Our target is a TF-B3 domain-containing protein from Corchorus, possibly just one domain of it: MGIRKKIEEGDSKKLTIGGTFSSGKQRGKMKVEDDRGGIWTFDYKVSNNTMVISGDWCKFFQSYGLQVGNRIAIDDNYEYRKSVAEYKIEVI

And here is our starting design, a minibinder of 94 residues: QNFEFYVLIERVEVASKEEAEKLALKYVKRLAKKYGLDLSKMEKGPEAAPLFLSYSISSDDMEFIIAAYETRNGTYRVKVYFSSEELVEARRRQ

The predicted pose of the binder on its target:
């Protein structure tokens, strides 16, 4: 998985990502590890070529003090054990 | 231009923040020269600890992001990310 977004006005509550995703309605949870070892559970929903990320997103946003213009990257976490976060998030 | 996919192409650890800052700028200048990118369009992104430096430089069809971090071990890390329309298109087809 490779999610990238430059933070815009309005992303502080829910992260909205436009672009090409798998078609059809898709929702779920993702466990994400950050650069400090924190673990976050994001909810996601995909519709009309838009992904909306919520759940712990607001807390993550506040914890990192994100601003408009910051960029985030969510990728597969190749350094995790299977029973922990499957994804990693970085501010880049 | 918003690229949906970046690959990590460089990851270098250095001993000081000053070395990381110099290396990050060196990468930006080198990549701009190599790929014919306009340095006057380089952007500096906001900090978000542990990220203390983020540069981006791009053209219509490619972008590099150079990011510097303070690690928990007292060292500093510079990462270079790359994306292009060609790379994004190839990923979508596979």
């Amino acid at each position: 998985m490779g999610i990238r977004k430059k933070i815009e006005e309005g992303d502080s509550k829910k992260l909205t990502i436009g672009g090409t995703f798998s078609s059809g309605k898709q929702r779920g949870k993702m466990k994400v590890e950050d650069d400090r070892g924190g673990i976050w559970t994001f909810d996601y929903k995909v519709s009309n070529n838009t992904m909306v990320i919520s759940g712990d997103w607001c807390k993550f946003f506040q914890s990192y003090g994100l601003q408009v213009g910051n960029r985030i990257a969510i990728d597969d976490n190749y350094e995790y054990r299977k029973s922990v976060a499957e994804y990693k998030i970085e501010v880049i | 231009q918003n690229f949906e996919f970046y690959v990590l192409i460089e990851r270098v650890e250095v001993a000081s923040k000053e070395e990381a800052e110099k290396l990050a700028l060196k990468y930006v200048k080198r990549l701009a020269k190599k790929y014919g990118l306009d340095l006057s369009k380089m952007e500096k992104g906001p900090e978000a600890a542990p990220l203390f430096l983020s540069y981006s430089i791009s053209s219509d069809d490619m972008e590099f992001i150079i990011a510097a971090y303070e690690t928990r071990n007292g060292t500093y890390r510079v990462k270079v990310y790359f994306s292009s329309e060609e790379l994004v298109e190839a990923r979508r087809r596979q």

Let's look at the site. The target's last strand offers an acid, E90, and two hydrophobic residues, V91 and I92. Around them lie a loop carrying D35 and R36, the stretch from Y64 to R71, and R4 and K6 near the N-terminus. The binder meets this surface with a four-stranded sheet and its loops.

Every structure and every change in binding we discuss is a computational prediction, with no measurement to confirm it. Each trial mutates the best design so far, which I call the incumbent.

## Trial 1: Y69K

Against the starting design, Y69K wins on predicted affinity by a wide margin. On the binder's third strand, Y69 makes a hydrogen bond to the backbone of the target's V91. Lysine gives that up, but lies against the target's D35 and forms salt bridges with both D35 and E90. A positive charge between two acids is the likely source of the gain. Elsewhere, binder Q1 and Y6 pick up hydrogen bonds to target R71, while binder I65 comes off I92. This is our new incumbent.

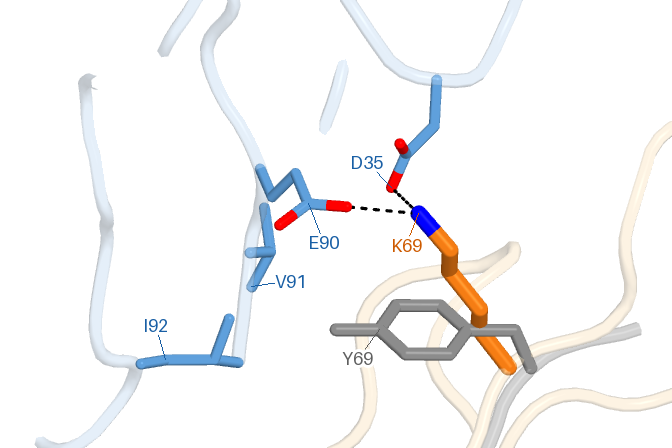
Y69K beside target D35, E90, V91 and I92, with the old side chain in gray, the new one in orange and target residues in blue. These views use one predicted model apiece and draw its polar contacts as dashes; only those that persist from model to model count as bonds in the text.

## Trial 2: R72P and Y81F

For R72P with Y81F, predicted binding is lower. In the incumbent, the binder's loop residue R72 pairs with target E33 and rests against R36. Proline does neither and only grazes D35. On the fourth strand, phenylalanine covers target I92 as tyrosine does. I suspect the lost arginine, though this pair cannot establish that. We keep the incumbent.

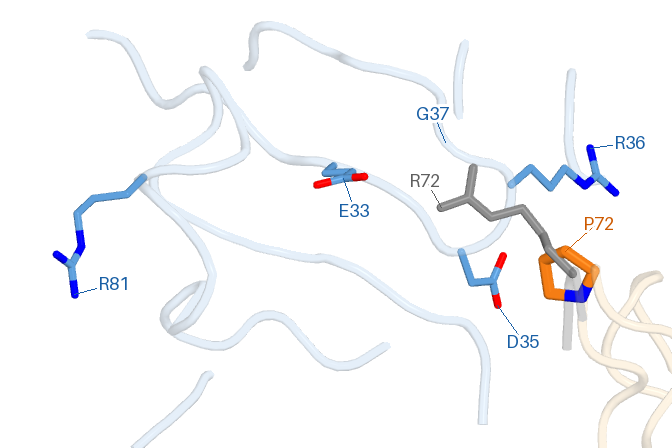
R72P with target E33, D35, R36, G37 and R81.

## Trial 3: E43N and E63N

The E43N, E63N variant is expected to be the weaker binder. Binder E43, in a loop, pairs with target K6, and E63, on the third strand, with target R71. The shorter, neutral asparagines lose both salt bridges, and the hydrogen bonds from binder Q1 and Y6 to R71 go too. Removing acids that face basic residues plausibly hurts, but we cannot apportion the cost. Neither mutation stays.

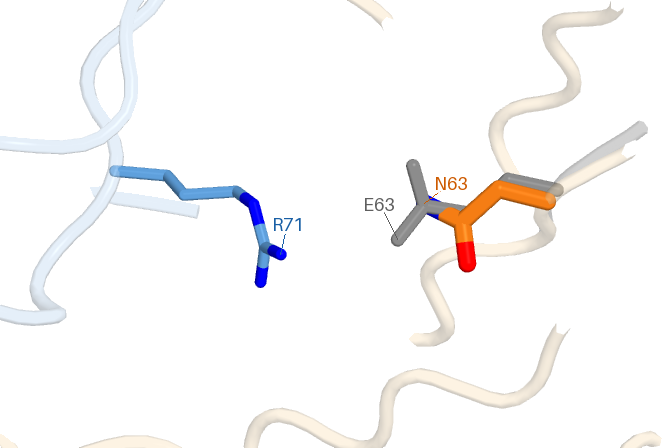
E63N with target R71.

## Trial 4: E47P and R72P

With E47P and R72P, computed affinity decreases. The binder's loop position 47 only skims target Q67 and N70, as either glutamate or proline. Position 72 again loses E33 and R36, and this time holds no lasting contact. Suspicion of R72P grows, and the incumbent stands.

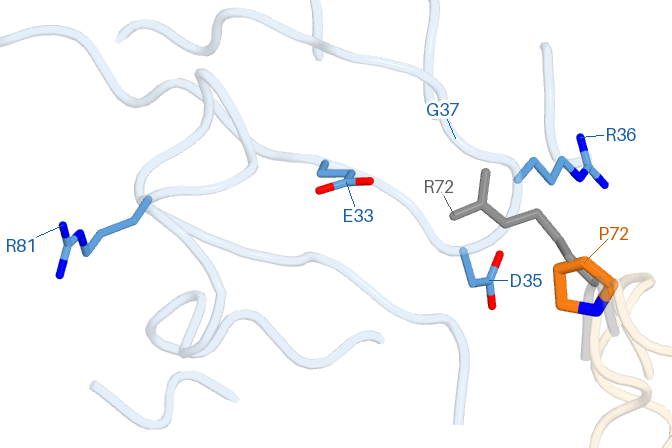
R72P with target E33, D35, R36, G37 and R81.

## Trial 5: R72P

Against the incumbent, R72P alone loses on predicted affinity. Now we have it isolated. The salt bridge to target E33 and the contact with R36 disappear, and binder I65 returning to I92 does not compensate. Proline has neither arginine's charge nor its reach, and it constrains the backbone. This mutation could account for both earlier losses that include it, so we keep R72.

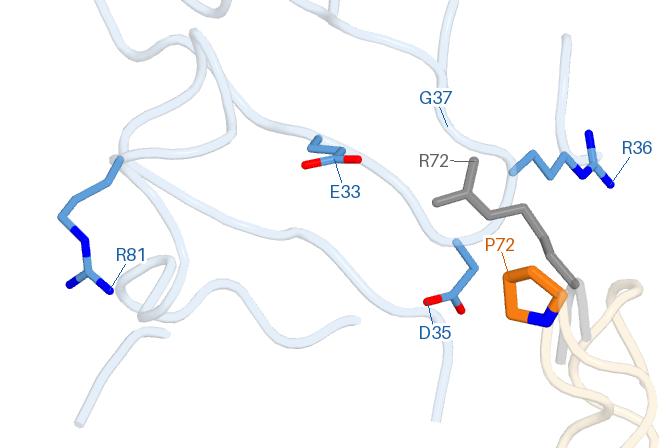
R72P with target E33, D35, R36, G37 and R81.

## Trial 6: L51V and R72K

For L51V with R72K, modelled binding is much lower. In the incumbent, the binder's loop residue L51 nestles against target V91 and I92. Valine is shorter, and lysine at 72 keeps the charge but lacks arginine's broad, flat tip. The variant cannot be placed on the target with any confidence, so we have no new contacts to explain the loss. We discard both mutations.

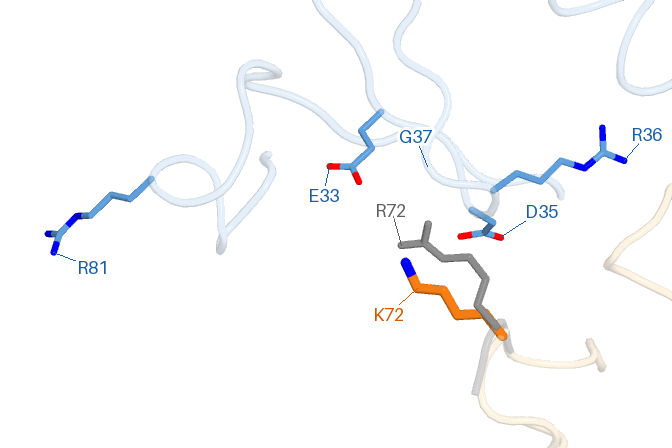
R72K with target E33, D35, R36, G37 and R81.

## Trial 7: K79R and R92M

The K79R, R92M variant is predicted to be by far the weaker binder. On the binder's fourth strand, K79 pairs with target E90. Arginine keeps that bridge but brings its charge close to target K88, and the binder's Q1 and Y6 lose their bonds to R71. Binder position 92, in the second helix, stays off the interface. Repulsion is a reasonable guess, although R92M could act through the fold. The incumbent stays.

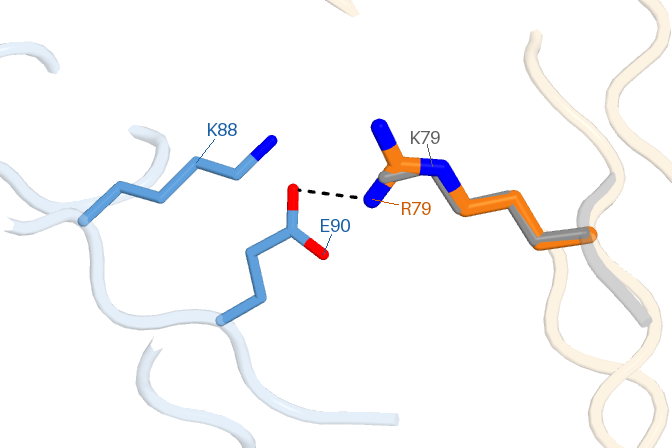
K79R with target K88 and E90.

## Trial 8: L51K and R91K

With L51K and R91K, predicted affinity decreases sharply. Lysine at 51 still touches target V91, but trades leucine's packing against I92 for a hydrogen bond to its backbone. Binder S54 loses its own bond to that backbone, and P50 moves from target D35 to Y64. Binder position 91 has no stable contact either way. Both variants that replace L51 fare badly, which suggests this patch prefers a full-sized hydrophobic side chain, though neither isolates it. We keep neither mutation.

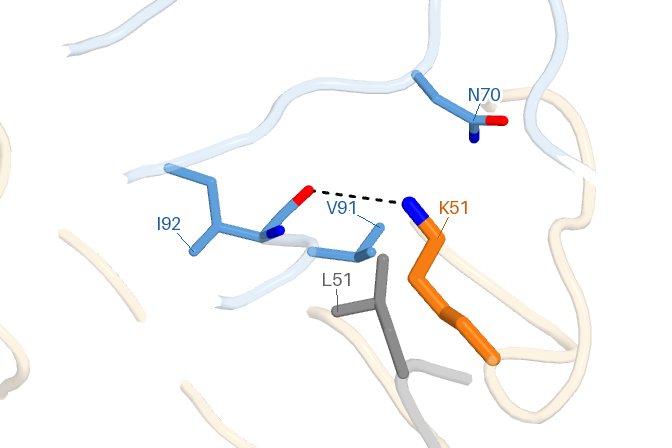
L51K with target N70, V91 and I92.

## Trial 9: Y6F and E63D

Against the incumbent, Y6F with E63D roughly ties on computed affinity. On the binder's first strand, phenylalanine lacks the hydroxyl to bond with target R71, and position 6 now meets R4 through a backbone hydrogen bond. The shorter aspartate at 63 loses the R71 salt bridge. Meanwhile, binder N2 bonds to the backbone of target G18, and F3 settles against G18 and G19. Either these gains offset the losses, or the R71 contacts matter little. The incumbent remains.

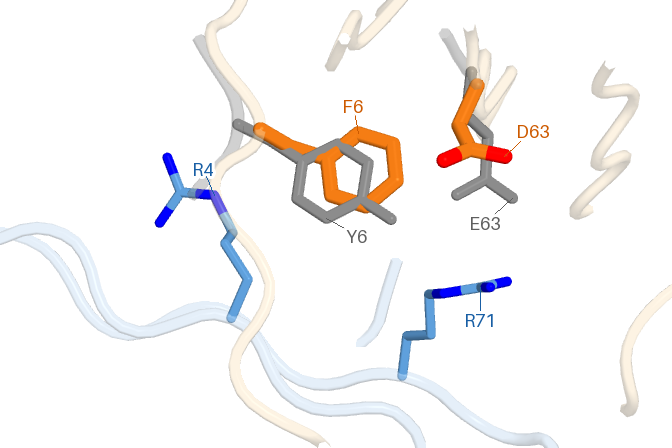
Y6F and E63D with target R4 and R71.

## Trial 10: R72Y

For R72Y, predicted binding is lower. Tyrosine looks comfortable here: it lies along target D35 and R36 and hydrogen-bonds to the backbone of both, and of G37. But like proline, it loses the salt bridge to E33. I infer that these neutral contacts do not replace what a long, charged arginine offers this acidic loop. R72 stays.

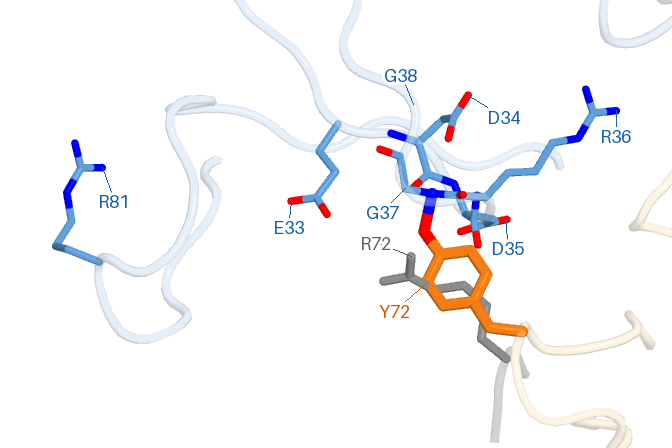
R72Y with target E33, D34, D35, R36, G37, G38 and R81.

## Trial 11: P50Y and S56L

The P50Y, S56L variant is expected to be the stronger binder. The binder's loop residue P50 sits against target D35, whereas tyrosine reaches R36 and Y64, both good partners for an aromatic ring. Position 56, on the second strand, only brushes target R71 before and after.

The whole binder also shifts. Its F3 now lies against target I3 and I17, and E47 gains a backbone bond to Q67, while Q1 and Y6 let go of R71 and A49 loses its backbone bond to R36. The contacts point toward Y50, but neither mutation is tested alone. Both go into the new incumbent.

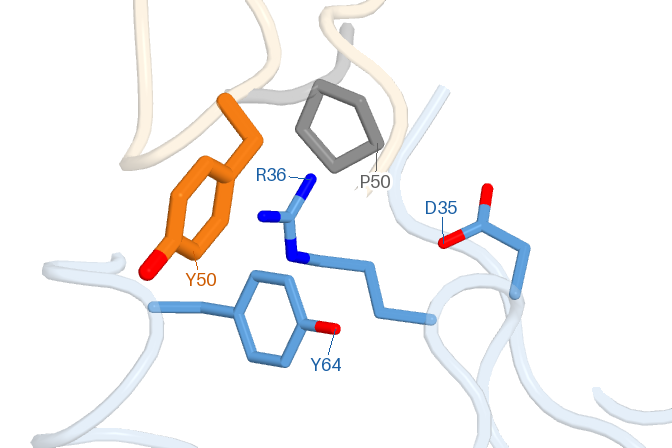
P50Y with target D35, R36 and Y64.

## Trial 12: E85K

With E85K, predicted affinity is essentially maintained. This position in the binder's second helix stays clear of the target with either charge, which probably explains the indifference. We leave the incumbent as it is.

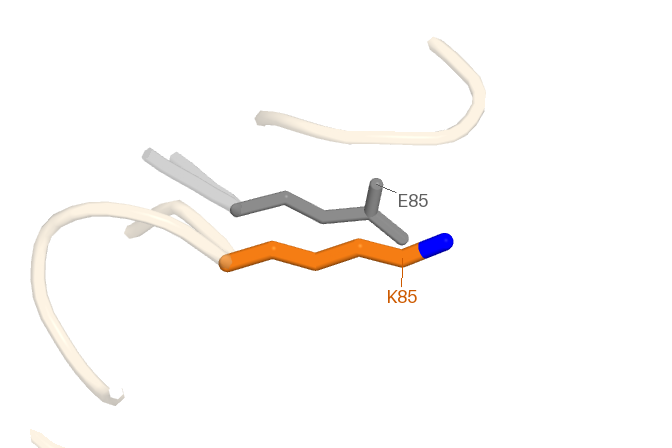
E85K, with no target residue close enough to draw.

## Trial 13: Y6F and G45N

Against the incumbent, Y6F with G45N loses heavily on modelled affinity. Phenylalanine at 6 sits more snugly against target R4. In the binder's loop, G45 has no lasting contact, and asparagine merely grazes target G69, R71 and I92. However, binder E47 loses its backbone bond to N70, and F3 leaves I17. Perhaps the loop needs glycine's flexibility or small size. We take neither mutation.

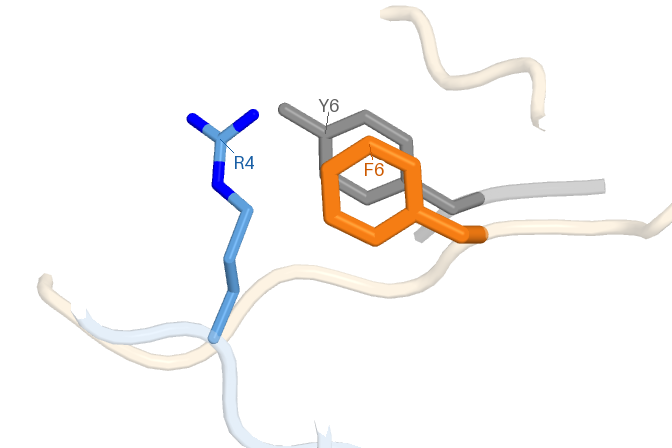
Y6F with target R4.

## Trial 14: A48N and Y81T

For A48N with Y81T, predicted binding is far lower. The binder's small loop residue A48 sits close to target Y64, G65, L66, N70 and V91, while its Y81 hydrogen-bonds to E90 and covers I92. Asparagine may crowd the first spot, and threonine is probably too short for the second. With no reliable placement of this variant, both ideas remain guesses. The incumbent holds.

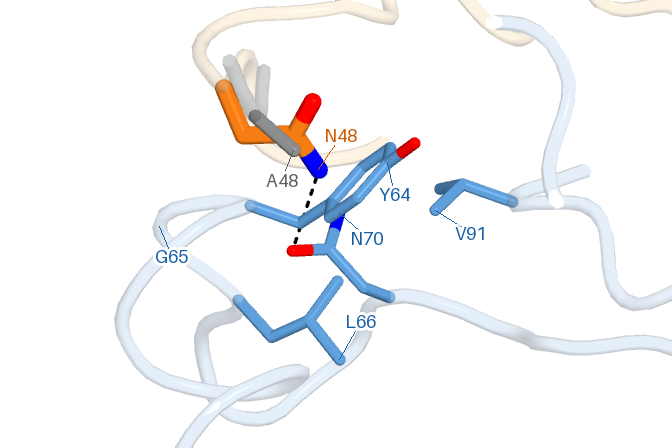
A48N with target Y64, G65, L66, N70 and V91.

## Trial 15: K69Q

The K69Q variant is computed to be the weaker binder. In the incumbent, K69 bridges target D35 and E90 and also bonds to the backbone of V91. Glutamine retains only D35, through a hydrogen bond and packing. Binder K79 picks up a salt bridge to D35, but F3 slips off I3 and I17. Lysine now outranks both tyrosine and glutamine here, which argues that the charge matters. We keep K69.

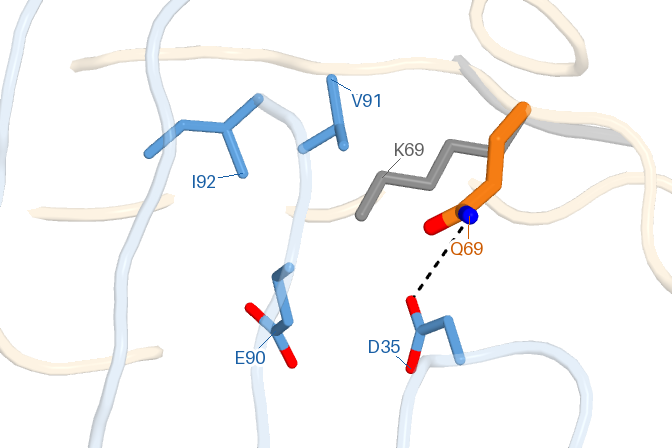
K69Q with target D35, E90, V91 and I92.

## Trial 16: Y6F

With Y6F alone, predicted affinity is about maintained. Tyrosine hardly meets target R4, while phenylalanine rests against it and adds a backbone hydrogen bond, to no clear benefit. The hydroxyl seems dispensable, and the heavy loss in trial 13 now points to G45N, alone or in combination. The incumbent is unchanged.

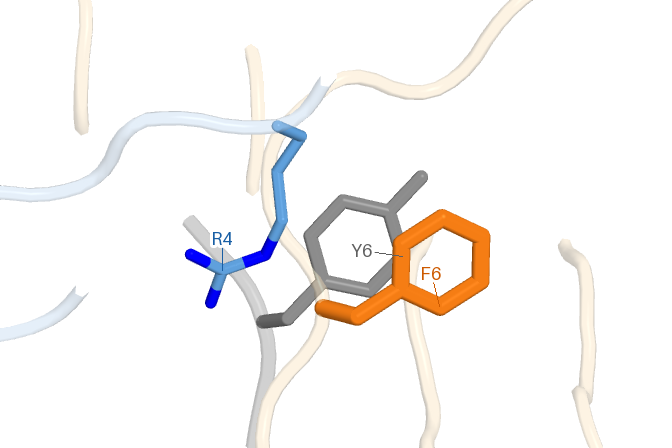
Y6F with target R4.

## What this target wants

Our best design comes from trial 11. It carries Y69K, P50Y and S56L, and is predicted to bind far better than the start, with a confidently modelled interface.

Here is its sequence: QNFEFYVLIERVEVASKEEAEKLALKYVKRLAKKYGLDLSKMEKGPEAAYLFLSYLISSDDMEFIIAAKETRNGTYRVKVYFSSEELVEARRRQ

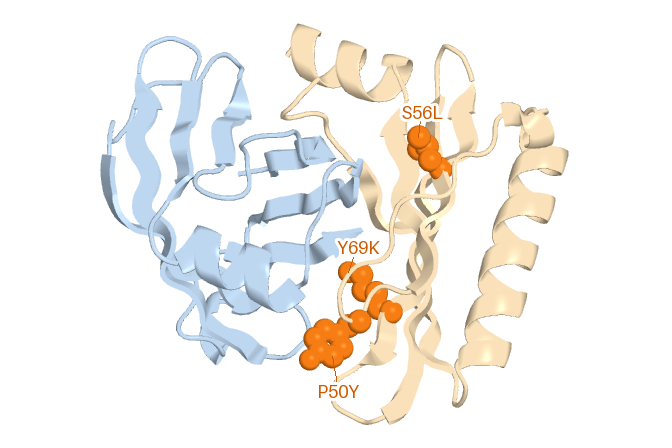
The whole final complex, with the target in pale blue, the binder in pale orange and side chains that differ from the start as orange spheres.

Above all, the predictions favor lysine at binder position 69, between the target's D35 and E90, with K79 also pairing with E90. They favor arginine at 72 over proline or tyrosine, although in the final model it holds R36 rather than E33.

With less certainty, since these mutations come in pairs, they favor hydrophobic cover for target V91 and I92 from binder L51 and Y81, and an aromatic ring at 50 against R36 and Y64. The binder's loop from 46 to 49 makes backbone bonds to target Y64, Q67 and N70, and appears to do best with G45 and A48 left small. Binder position 6 tolerates either aromatic tried, and 85 either charge.

What the predictions discourage is neutralizing 69 or 72 and, more tentatively, shortening or charging 51, shrinking 81, removing the acids at 43 and 63 together, or bringing an arginine at 79 close to the target's K88.